Biochemist: The target is a DUF1573 domain-containing protein from Cytophagales, possibly just one domain of it: MMLFVVAAFAQQQKDAAVNGPQITFEETEFNFGDIKQGEKVEHIFAFKNTGTAPLVLSNVLTTCGCTASEWPKEPLAPGKTAQIKVTFNSAGKMGVQNKVVTIVSNAVNAQEQVKMVGNIVPNNAAGR

The starting minibinder is: MSRRERRRERRRLRREARRQARRIVRFYYEDYEDEEEAQRELLEAYLALKRYFERYGAGGRFYRAFRDNNADDPDAFRDFIERELR

Predicted structure:
């Protein structure tokens, strides 16, 4: 009896919503493939508040000005979905790219990351 | 802690905040070889600045400067830092 109760509580607490906001992305990596230098890439990362309290994104951190993000400024209620649009400008860049974007929020899992990966080729495609 | 010691500590913490702010500004305009390392350093600097500005009464302005910078005002963070950490 006590073993079943303890196991059920542990499983129920693990499966029960974590108290507080939680951010869960559908996908955390987008491969934009090969693009010509000077092109811009845009991708939308969908996420859900899988927690029990309103989710507020306070910032999106990038390591260069070549990456811009649009994210919701308003609180996101539990169970609702939203989007982060990430734009990468390849001007002045070349070769393999791995652009990490860090999502800062009030969530229990506060520093989730998404990535844009790909390769920038010369505007006059190689092989000439 | 004495009033003199609090003032000395605040000046020391402000110098550290300037160092962390320069790390973030460099990431916005400079190339780097290891994106994952750069992101860890950026996050570390961000959190240090967050603690500083929250401690000294500018937490809300700090959050808005970062938010605006990554949305549609690419100079918002730099302008905030130049204003607040002179």
């Amino acid at each position: 009896m006590m073993l079943f109760v303890v196991a059920a509580f542990a499983q129920q607490q693990k499966d029960a919503a974590v108290n507080g906001p939680q951010i869960t992305f559908e996908e955390t990596e987008f491969n934009f493939g090969d693009i010509k230098q000077g092109e811009k890439v845009e991708h939308i990362f969908a996420f859900k508040n899988t927690g029990t309290a309103p989710l507020v994104l306070s910032n999106v951190l990038t390591t260069c000005g070549c990456t811009a993000s649009e994210w919701p400024k308003e609180p996101l209620a539990p169970g609702k979905t939203a989007q982060i649009k990430v734009t990468f400008n390849s001007a002045g860049k070349m070769g393999v790219q791995n652009k990490v974007v860090t999502i800062v929020s009030n969530a229990v899992n506060a520093q989730e990351q998404v990535k844009m990966v790909g390769n920038i080729v010369p505007n006059n495609a190689a092989g000439r | 802690m004495s009033r003199r010691e609090r003032r000395r500590e605040r000046r020391r913490l402000r110098r550290e905040a300037r160092r962390q702010a320069r790390r973030i500004v460099r990431f916005y305009y400079e190339d780097y070889e290891d994106e994952e390392e750069a992101q860890r350093e950026l996050l570390e600097a961000y959190l240090a600045l967050k603690r500083y500005f929250e401690r000294y009464g500018a937490g809300g302005r700090f959050y808005r400067a970062f938010r605006d910078n990554n949305a549609d005002d690419p100079d918002a963070f730099r302008d905030f830092i130049e204003r607040e950490l002179r």

Structural biologist: Every structure and change in binding here is predicted, not measured.

Biochemist: Say whether editing the binder with Glu44→Arg/Lys50→Glu/Asn70→Gln raises predicted binding.

Structural biologist: It does, and this candidate becomes the template. The starting design has no reliable pose, whereas this one settles with Gln70 hydrogen-bonded to the backbone of target Thr62. Arg44 and Glu50 make no lasting contact. Glutamine's longer reach may help, but no edit is tested alone.

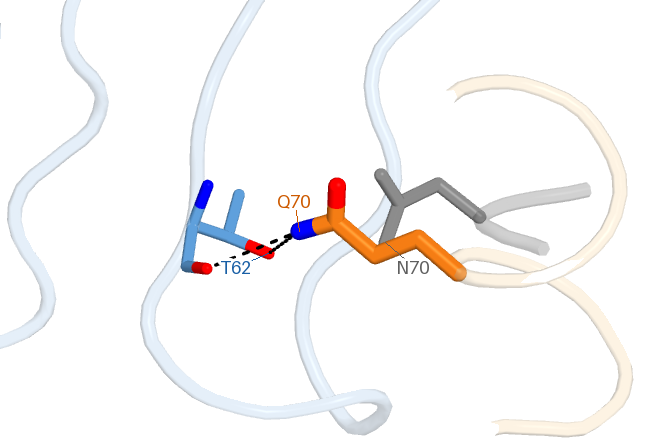
Asn70→Gln beside target Thr62, with the old side chain gray, the new one orange and target residues blue. In every panel, a dashed line is a polar contact in that particular model; the text follows the consensus of the predictions, so the two can differ.

Biochemist: Is the Glu35→Leu variant predicted to bind more tightly than the template?

Structural biologist: No; far more weakly, with no dependable pose. Glu35, in the binder's second helix, hydrogen-bonds to target Thr63 and the Val100 backbone while resting against Asn98 and Val100. Leucine's side chain cannot hydrogen-bond, which probably contributes.

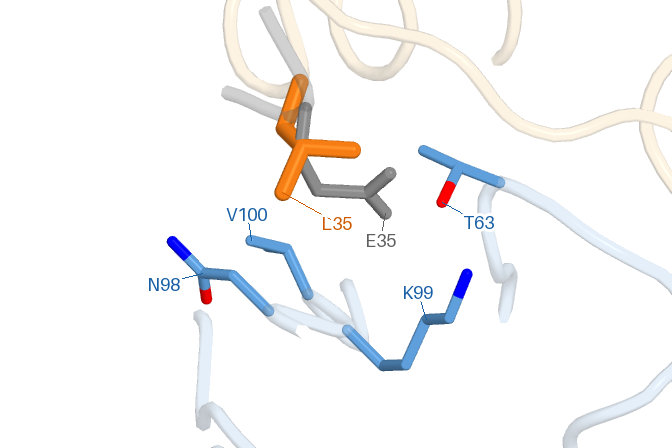
Glu35→Leu with target Thr63, Asn98, Lys99 and Val100.

Biochemist: True or false: Arg23→Leu changes predicted binding very little.

Structural biologist: True, so the template stays. Neither side chain at this first-helix position keeps steady contact with the target.

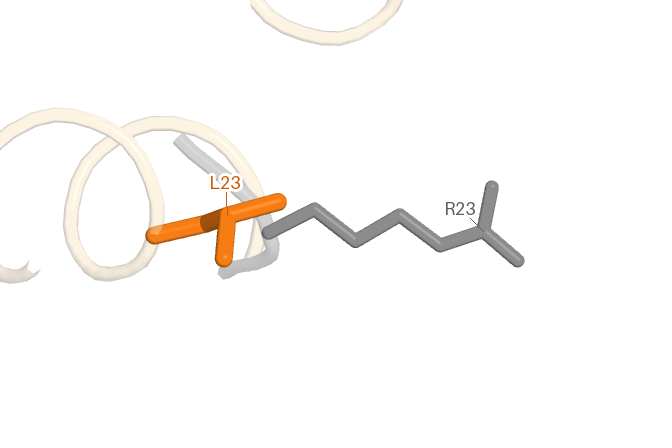
Arg23→Leu, with no target residue near enough to draw.

Biochemist: For predicted binding, is Tyr46→Ile an upgrade or a downgrade?

Structural biologist: A downgrade, and the pose becomes uncertain. From the second helix, Tyr46 lies against target Asn59, Leu61 and Val104 and hydrogen-bonds to Asn59. Isoleucine offers neither the broad ring nor the hydroxyl.

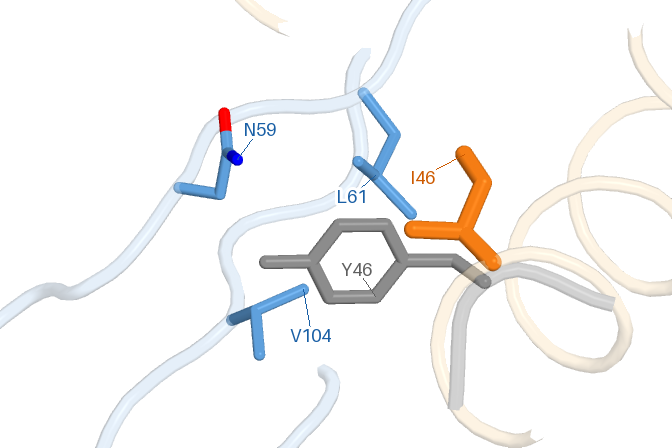
Tyr46→Ile with target Asn59, Leu61 and Val104.

Biochemist: Does Phe27→Leu/Gln39→Phe raise predicted binding?

Structural biologist: It doesn't; it lowers it sharply, leaving no convincing pose. Phe27 only grazes target Thr63, but Gln39, on the second helix, nestles against Thr63 and Val100 and hydrogen-bonds to Thr102 and the Val100 backbone. Losing that amide is the likelier cause, though the edits come together.

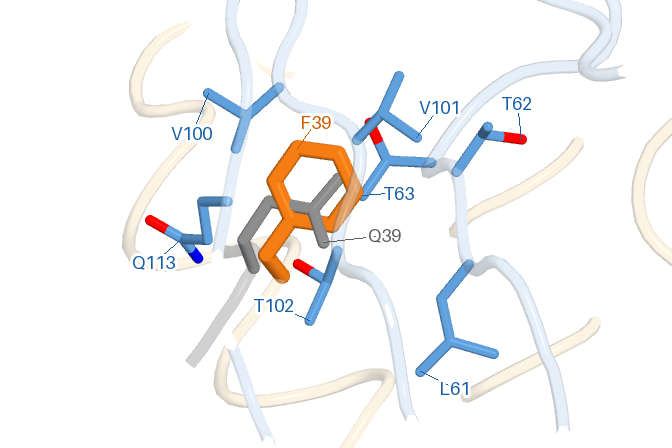
Gln39→Phe with nearby target residues, including Thr63, Val100 and Thr102.

Biochemist: Should Glu35→Ala/Glu36→Gly bind more tightly in the model?

Structural biologist: No; modelled binding is much weaker and the placement unreliable. The edits remove Glu35's hydrogen-bonding group and the acid that pairs Glu36 with target Lys115. Glycine may also loosen the helix.

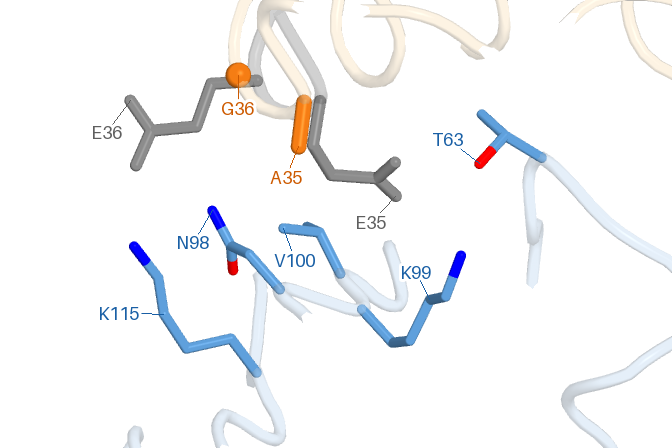
Glu35→Ala/Glu36→Gly with target Thr63, Asn98, Lys99, Val100 and Lys115.

Biochemist: True or false: Glu35→Gln/Arg67→Phe hardly alters computed binding.

Structural biologist: False; it deteriorates, and no clear pose emerges. Glutamine keeps Glu35's shape without its charge, while phenylalanine replaces a third-helix arginine resting on target Trp71. Either edit could be responsible.

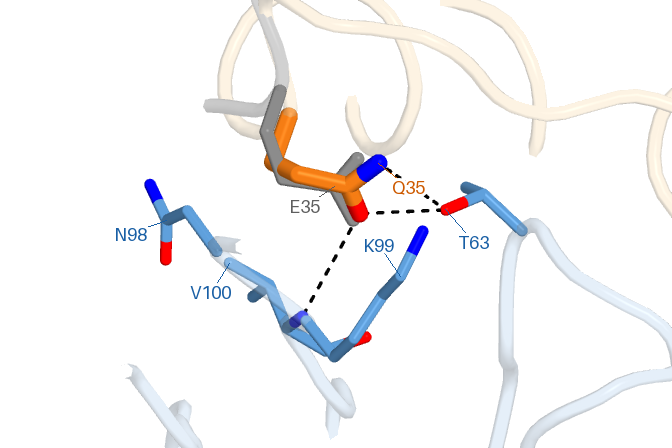
Glu35→Gln with target Thr63, Asn98, Lys99 and Val100.

Biochemist: Is Gln39→Asn/Leu42→Glu a predicted upgrade or downgrade?

Structural biologist: A large downgrade, without a trustworthy pose. Asparagine may be too short for Gln39's hydrogen bonds. One turn along, Leu42 covers target Leu61, Thr62 and Thr63, where a charge would probably be costly to bury.

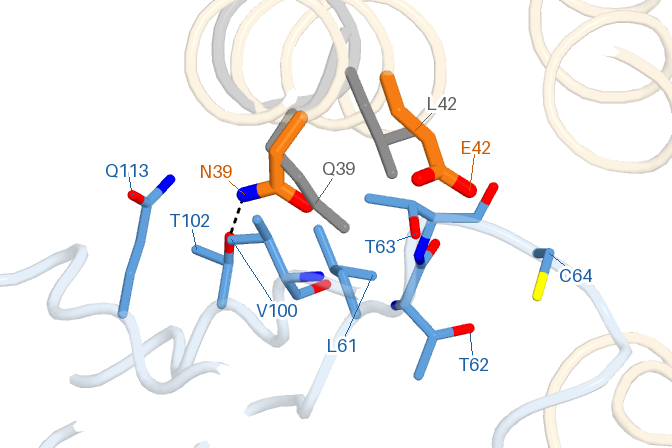
Gln39→Asn/Leu42→Glu with target residues including Leu61, Thr63, Val100 and Thr102.

Biochemist: Say whether Phe27→Arg/Arg67→Gln/Asp75→Glu improves predicted binding.

Structural biologist: It doesn't; it is flat, and the template stands. Position 27 still skims target Thr63, position 67 still leans on Trp71, and position 75, in the fourth helix, stays out of contact. The binder's Gln39 gains a hydrogen bond to the target's Leu61 backbone, while binder Tyr28 leaves target Cys64.

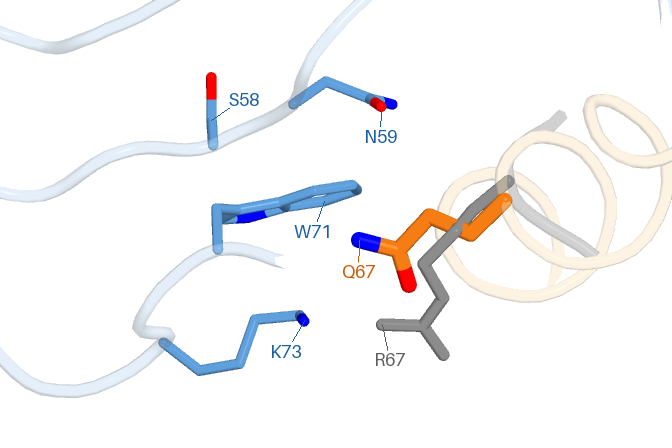
Arg67→Gln with target Ser58, Asn59, Trp71 and Lys73.

Biochemist: Is Phe27→Ile expected to bind more tightly than the template?

Structural biologist: Yes, far more tightly by prediction, and it becomes the template. Isoleucine sits against target Thr63, which phenylalanine only brushes, so its compact, branched shape may fit better. The binder's Gln39 and Tyr28 contacts shift just as in the previous, neutral candidate, so those shifts alone are unlikely to explain the gain.

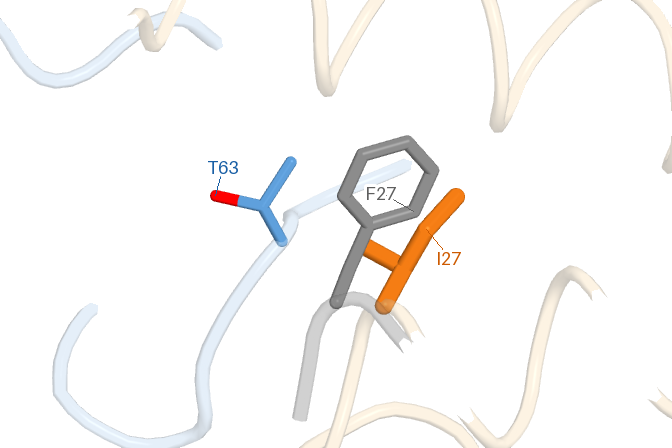
Phe27→Ile beside target Thr63.

Biochemist: True or false: Leu43→Lys/Phe66→Ile/Ala71→Phe leaves predicted binding about level.

Structural biologist: False; it falls. Lys43 keeps target Leu61 and trades contact with Gln111 for a salt bridge to Glu112. In the third helix, Ile66 retains target Asn59 but exchanges Leu61 for Trp71, and Phe71 loses alanine's light touch on Thr62. The binder's Tyr46 also stops packing against target Asn59 and Val104, and its Arg67 leaves target Trp71. The new salt bridge apparently cannot offset the lost packing.

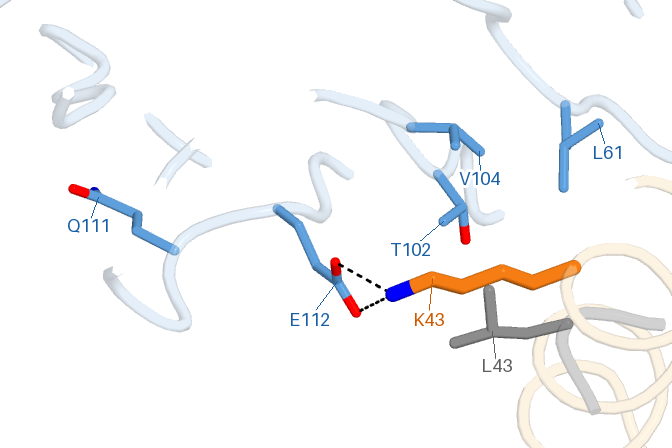
Leu43→Lys with target Leu61, Thr102, Val104, Gln111 and Glu112.

Biochemist: In the predictions, is Arg67→Lys an upgrade or a downgrade?

Structural biologist: A downgrade. Both side chains are positive and both lie against target Trp71 and Lys73, so the contacts don't explain it.

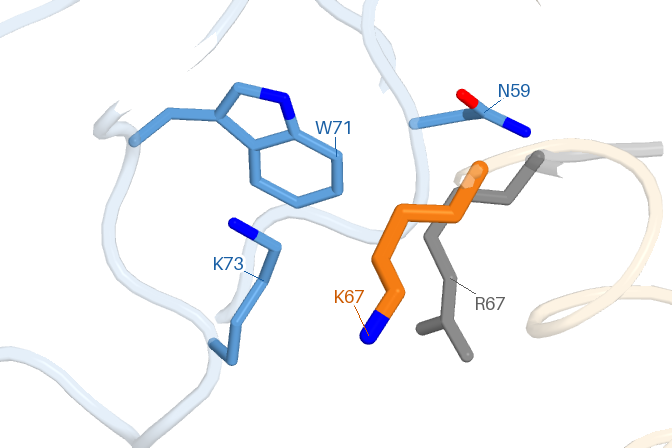
Arg67→Lys with target Asn59, Trp71 and Lys73.

Biochemist: Does Glu35→Gln/Glu36→Arg/Ala71→Met strengthen computed binding?

Structural biologist: It doesn't; it weakens it greatly, and the pose is in doubt. The template's Glu35 lies against target Lys99 and its Glu36 pairs with Lys115, so neutralizing one acid and reversing the other plausibly suits those lysines poorly. Methionine also adds bulk near target Thr62, so the cause remains open.

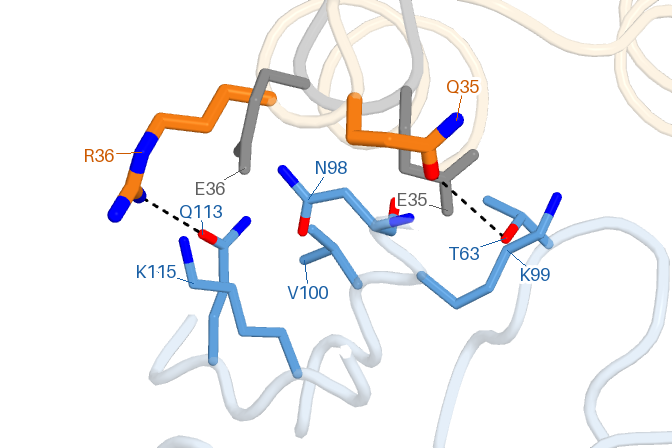
Glu35→Gln/Glu36→Arg with target residues including Lys99, Val100 and Lys115.

Biochemist: Does the model have Leu42→Ala binding more tightly?

Structural biologist: No; predicted binding is far weaker. Leucine fits against target Leu61 and Thr62, whereas alanine only just reaches Leu61 and Thr63, probably leaving a gap. The binder's Gln70 also loses its hydrogen bond to the target's Val60 backbone, although binder Tyr28 regains target Cys64.

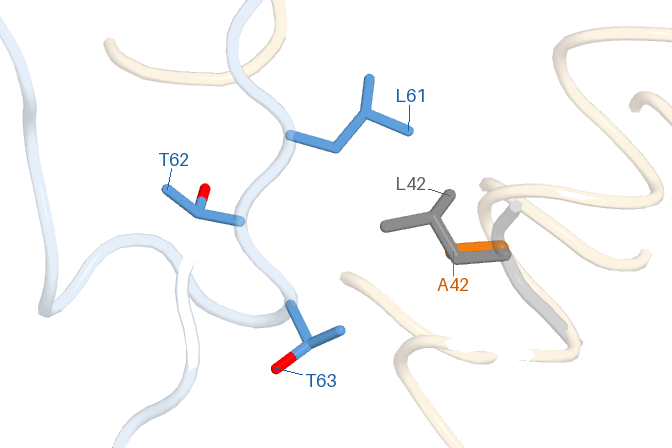
Leu42→Ala with target Leu61, Thr62 and Thr63.

Biochemist: True or false: Tyr28→Ser/Glu35→Trp/Gln70→Thr makes little difference to predicted binding.

Structural biologist: False; it drops steeply, with no settled pose. Tyr28 only brushes target Thr62 and Thr63. More likely, tryptophan cannot reproduce Glu35's hydrogen bonds, or threonine cannot reach the target's Val60 backbone as Gln70 does.

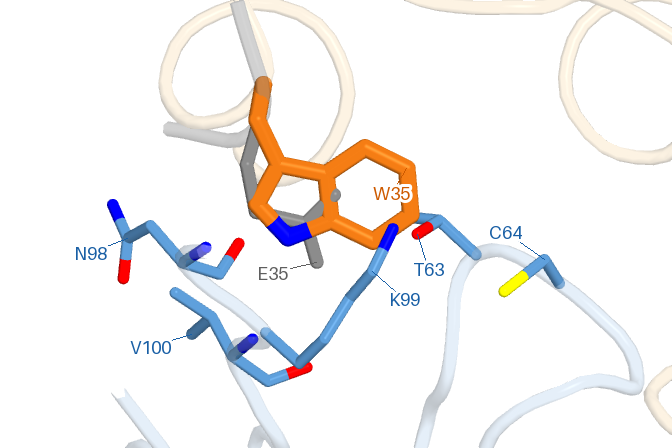
Glu35→Trp with target Thr63, Cys64, Asn98, Lys99 and Val100.

Biochemist: Is Ile27→Leu/Glu35→Asp an upgrade or a downgrade in computed binding?

Structural biologist: A severe downgrade, again without a credible pose. Aspartate keeps the charge but may fall short of target Thr63 and the Val100 backbone, while leucine moves the branch point of the side chain touching Thr63. Their effects can't be separated.

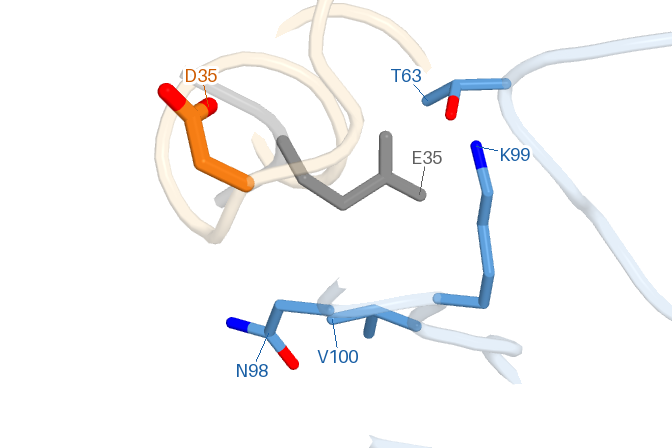
Glu35→Asp with target Thr63, Asn98, Lys99 and Val100.

Biochemist: Say whether Leu43→Phe increases predicted binding.

Structural biologist: It doesn't; it reduces it. The ring keeps leucine's contacts with target Leu61 and Gln111 and adds Thr102 and Val104, yet the binder's Glu35 slips off target Asn98. The extra bulk may shift the second helix.

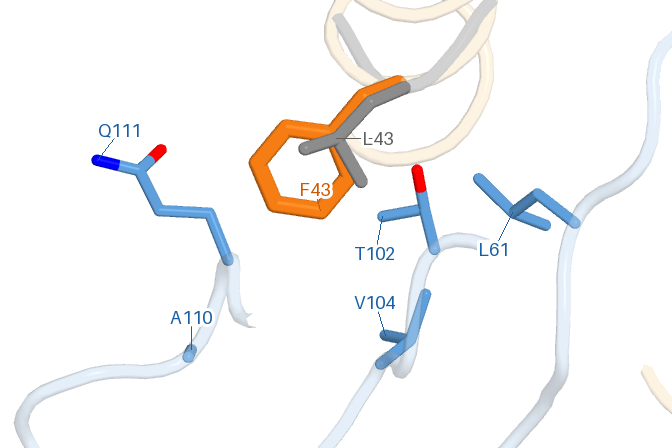
Leu43→Phe with target Leu61, Thr102, Val104, Ala110 and Gln111.

Biochemist: Is Leu42→Phe/Gln70→Met predicted to bind more tightly?

Structural biologist: No; more weakly. Phe42 keeps target Leu61 and swaps Thr62 for Thr63, while Met70 loses glutamine's bond to the Val60 backbone. The binder's Glu35 and Gln39 also lose hydrogen bonds to the target's Val100 and Leu61 backbones, respectively. Binder Tyr28 settles against target Cys64 and Gly65, apparently without compensating.

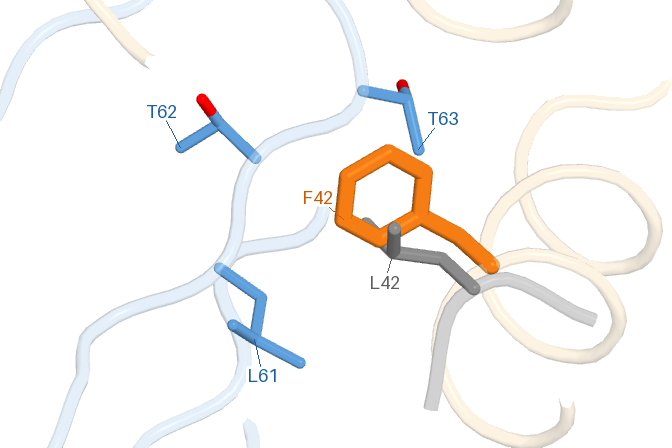
Leu42→Phe with target Leu61, Thr62 and Thr63.

Biochemist: True or false: Tyr28→Leu/Arg67→Ala barely changes predicted binding.

Structural biologist: False; it improves, making this the template. Leu28 lightly touches target Thr62 and Thr63, as tyrosine does, plus Cys64. Ala67 keeps target Trp71 but leaves Lys73. Backbone-to-backbone hydrogen bonds appear from binder Ile27 to target Cys64 and from binder Gln70 to target Ala68. Smaller side chains may let the chains approach more closely, though neither edit can be credited alone.

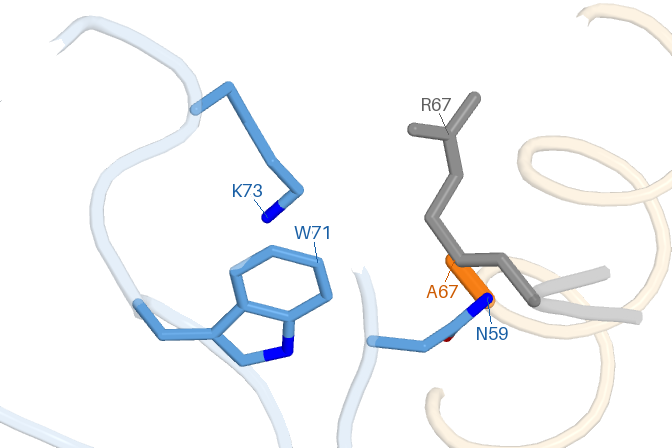
Arg67→Ala with target Asn59, Trp71 and Lys73.

Biochemist: Which design is best overall?

Structural biologist: That last candidate, carrying Phe27→Ile/Tyr28→Leu/Glu44→Arg/Lys50→Glu/Arg67→Ala/Asn70→Gln. It is predicted to bind far better than the starting design, with a well-defined interface: MSRRERRRERRRLRREARRQARRIVRILYEDYEDEEEAQRELLRAYLALERYFERYGAGGRFYRAFADNQADDPDAFRDFIERELR

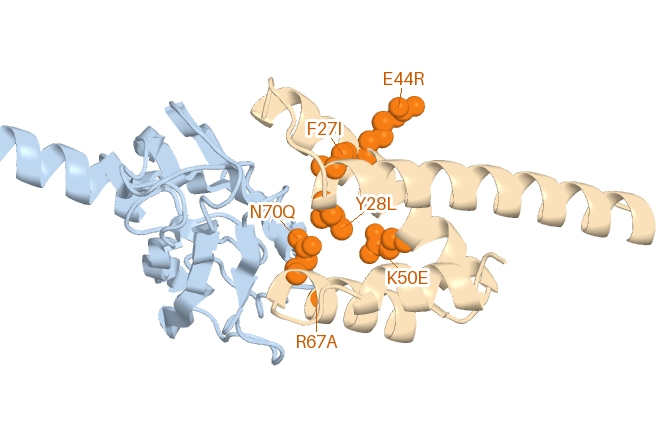
The final complex, with the target pale blue, the binder pale orange and side chains that differ from the start as orange spheres.

Biochemist: What does this target want from a binder?

Structural biologist: The predictions favor a snug nonpolar cover over target Leu61, surrounded by hydrogen bonds, many to the target's backbone. The binder's Leu42, Leu43, Tyr46 and Phe66 form that cover, with Tyr46 also bonding to target Asn59 and Tyr63 resting on target Ser58.

Around it, they favor long polar side chains: Glu35 and Gln39 for the target's Thr63, Val100 and Thr102, and Gln70 for its Val60 and Thr62 backbone. Every candidate replacing Glu35 or Gln39 fares worse, though only Glu35→Leu is isolated. The binder's acidic Asp31, Glu35 and Glu36 pair with target Lys93, Lys99 and Lys115, respectively. At the edges, the predictions favor isoleucine at binder position 27 and, as a pair, leucine at 28 with alanine at 67.

They argue against removing those hydrogen-bonding groups, shrinking Leu42 or Tyr46, enlarging Leu43 to phenylalanine, or putting lysine at 67. An added contact does not ensure better predicted binding, especially when established ones are lost.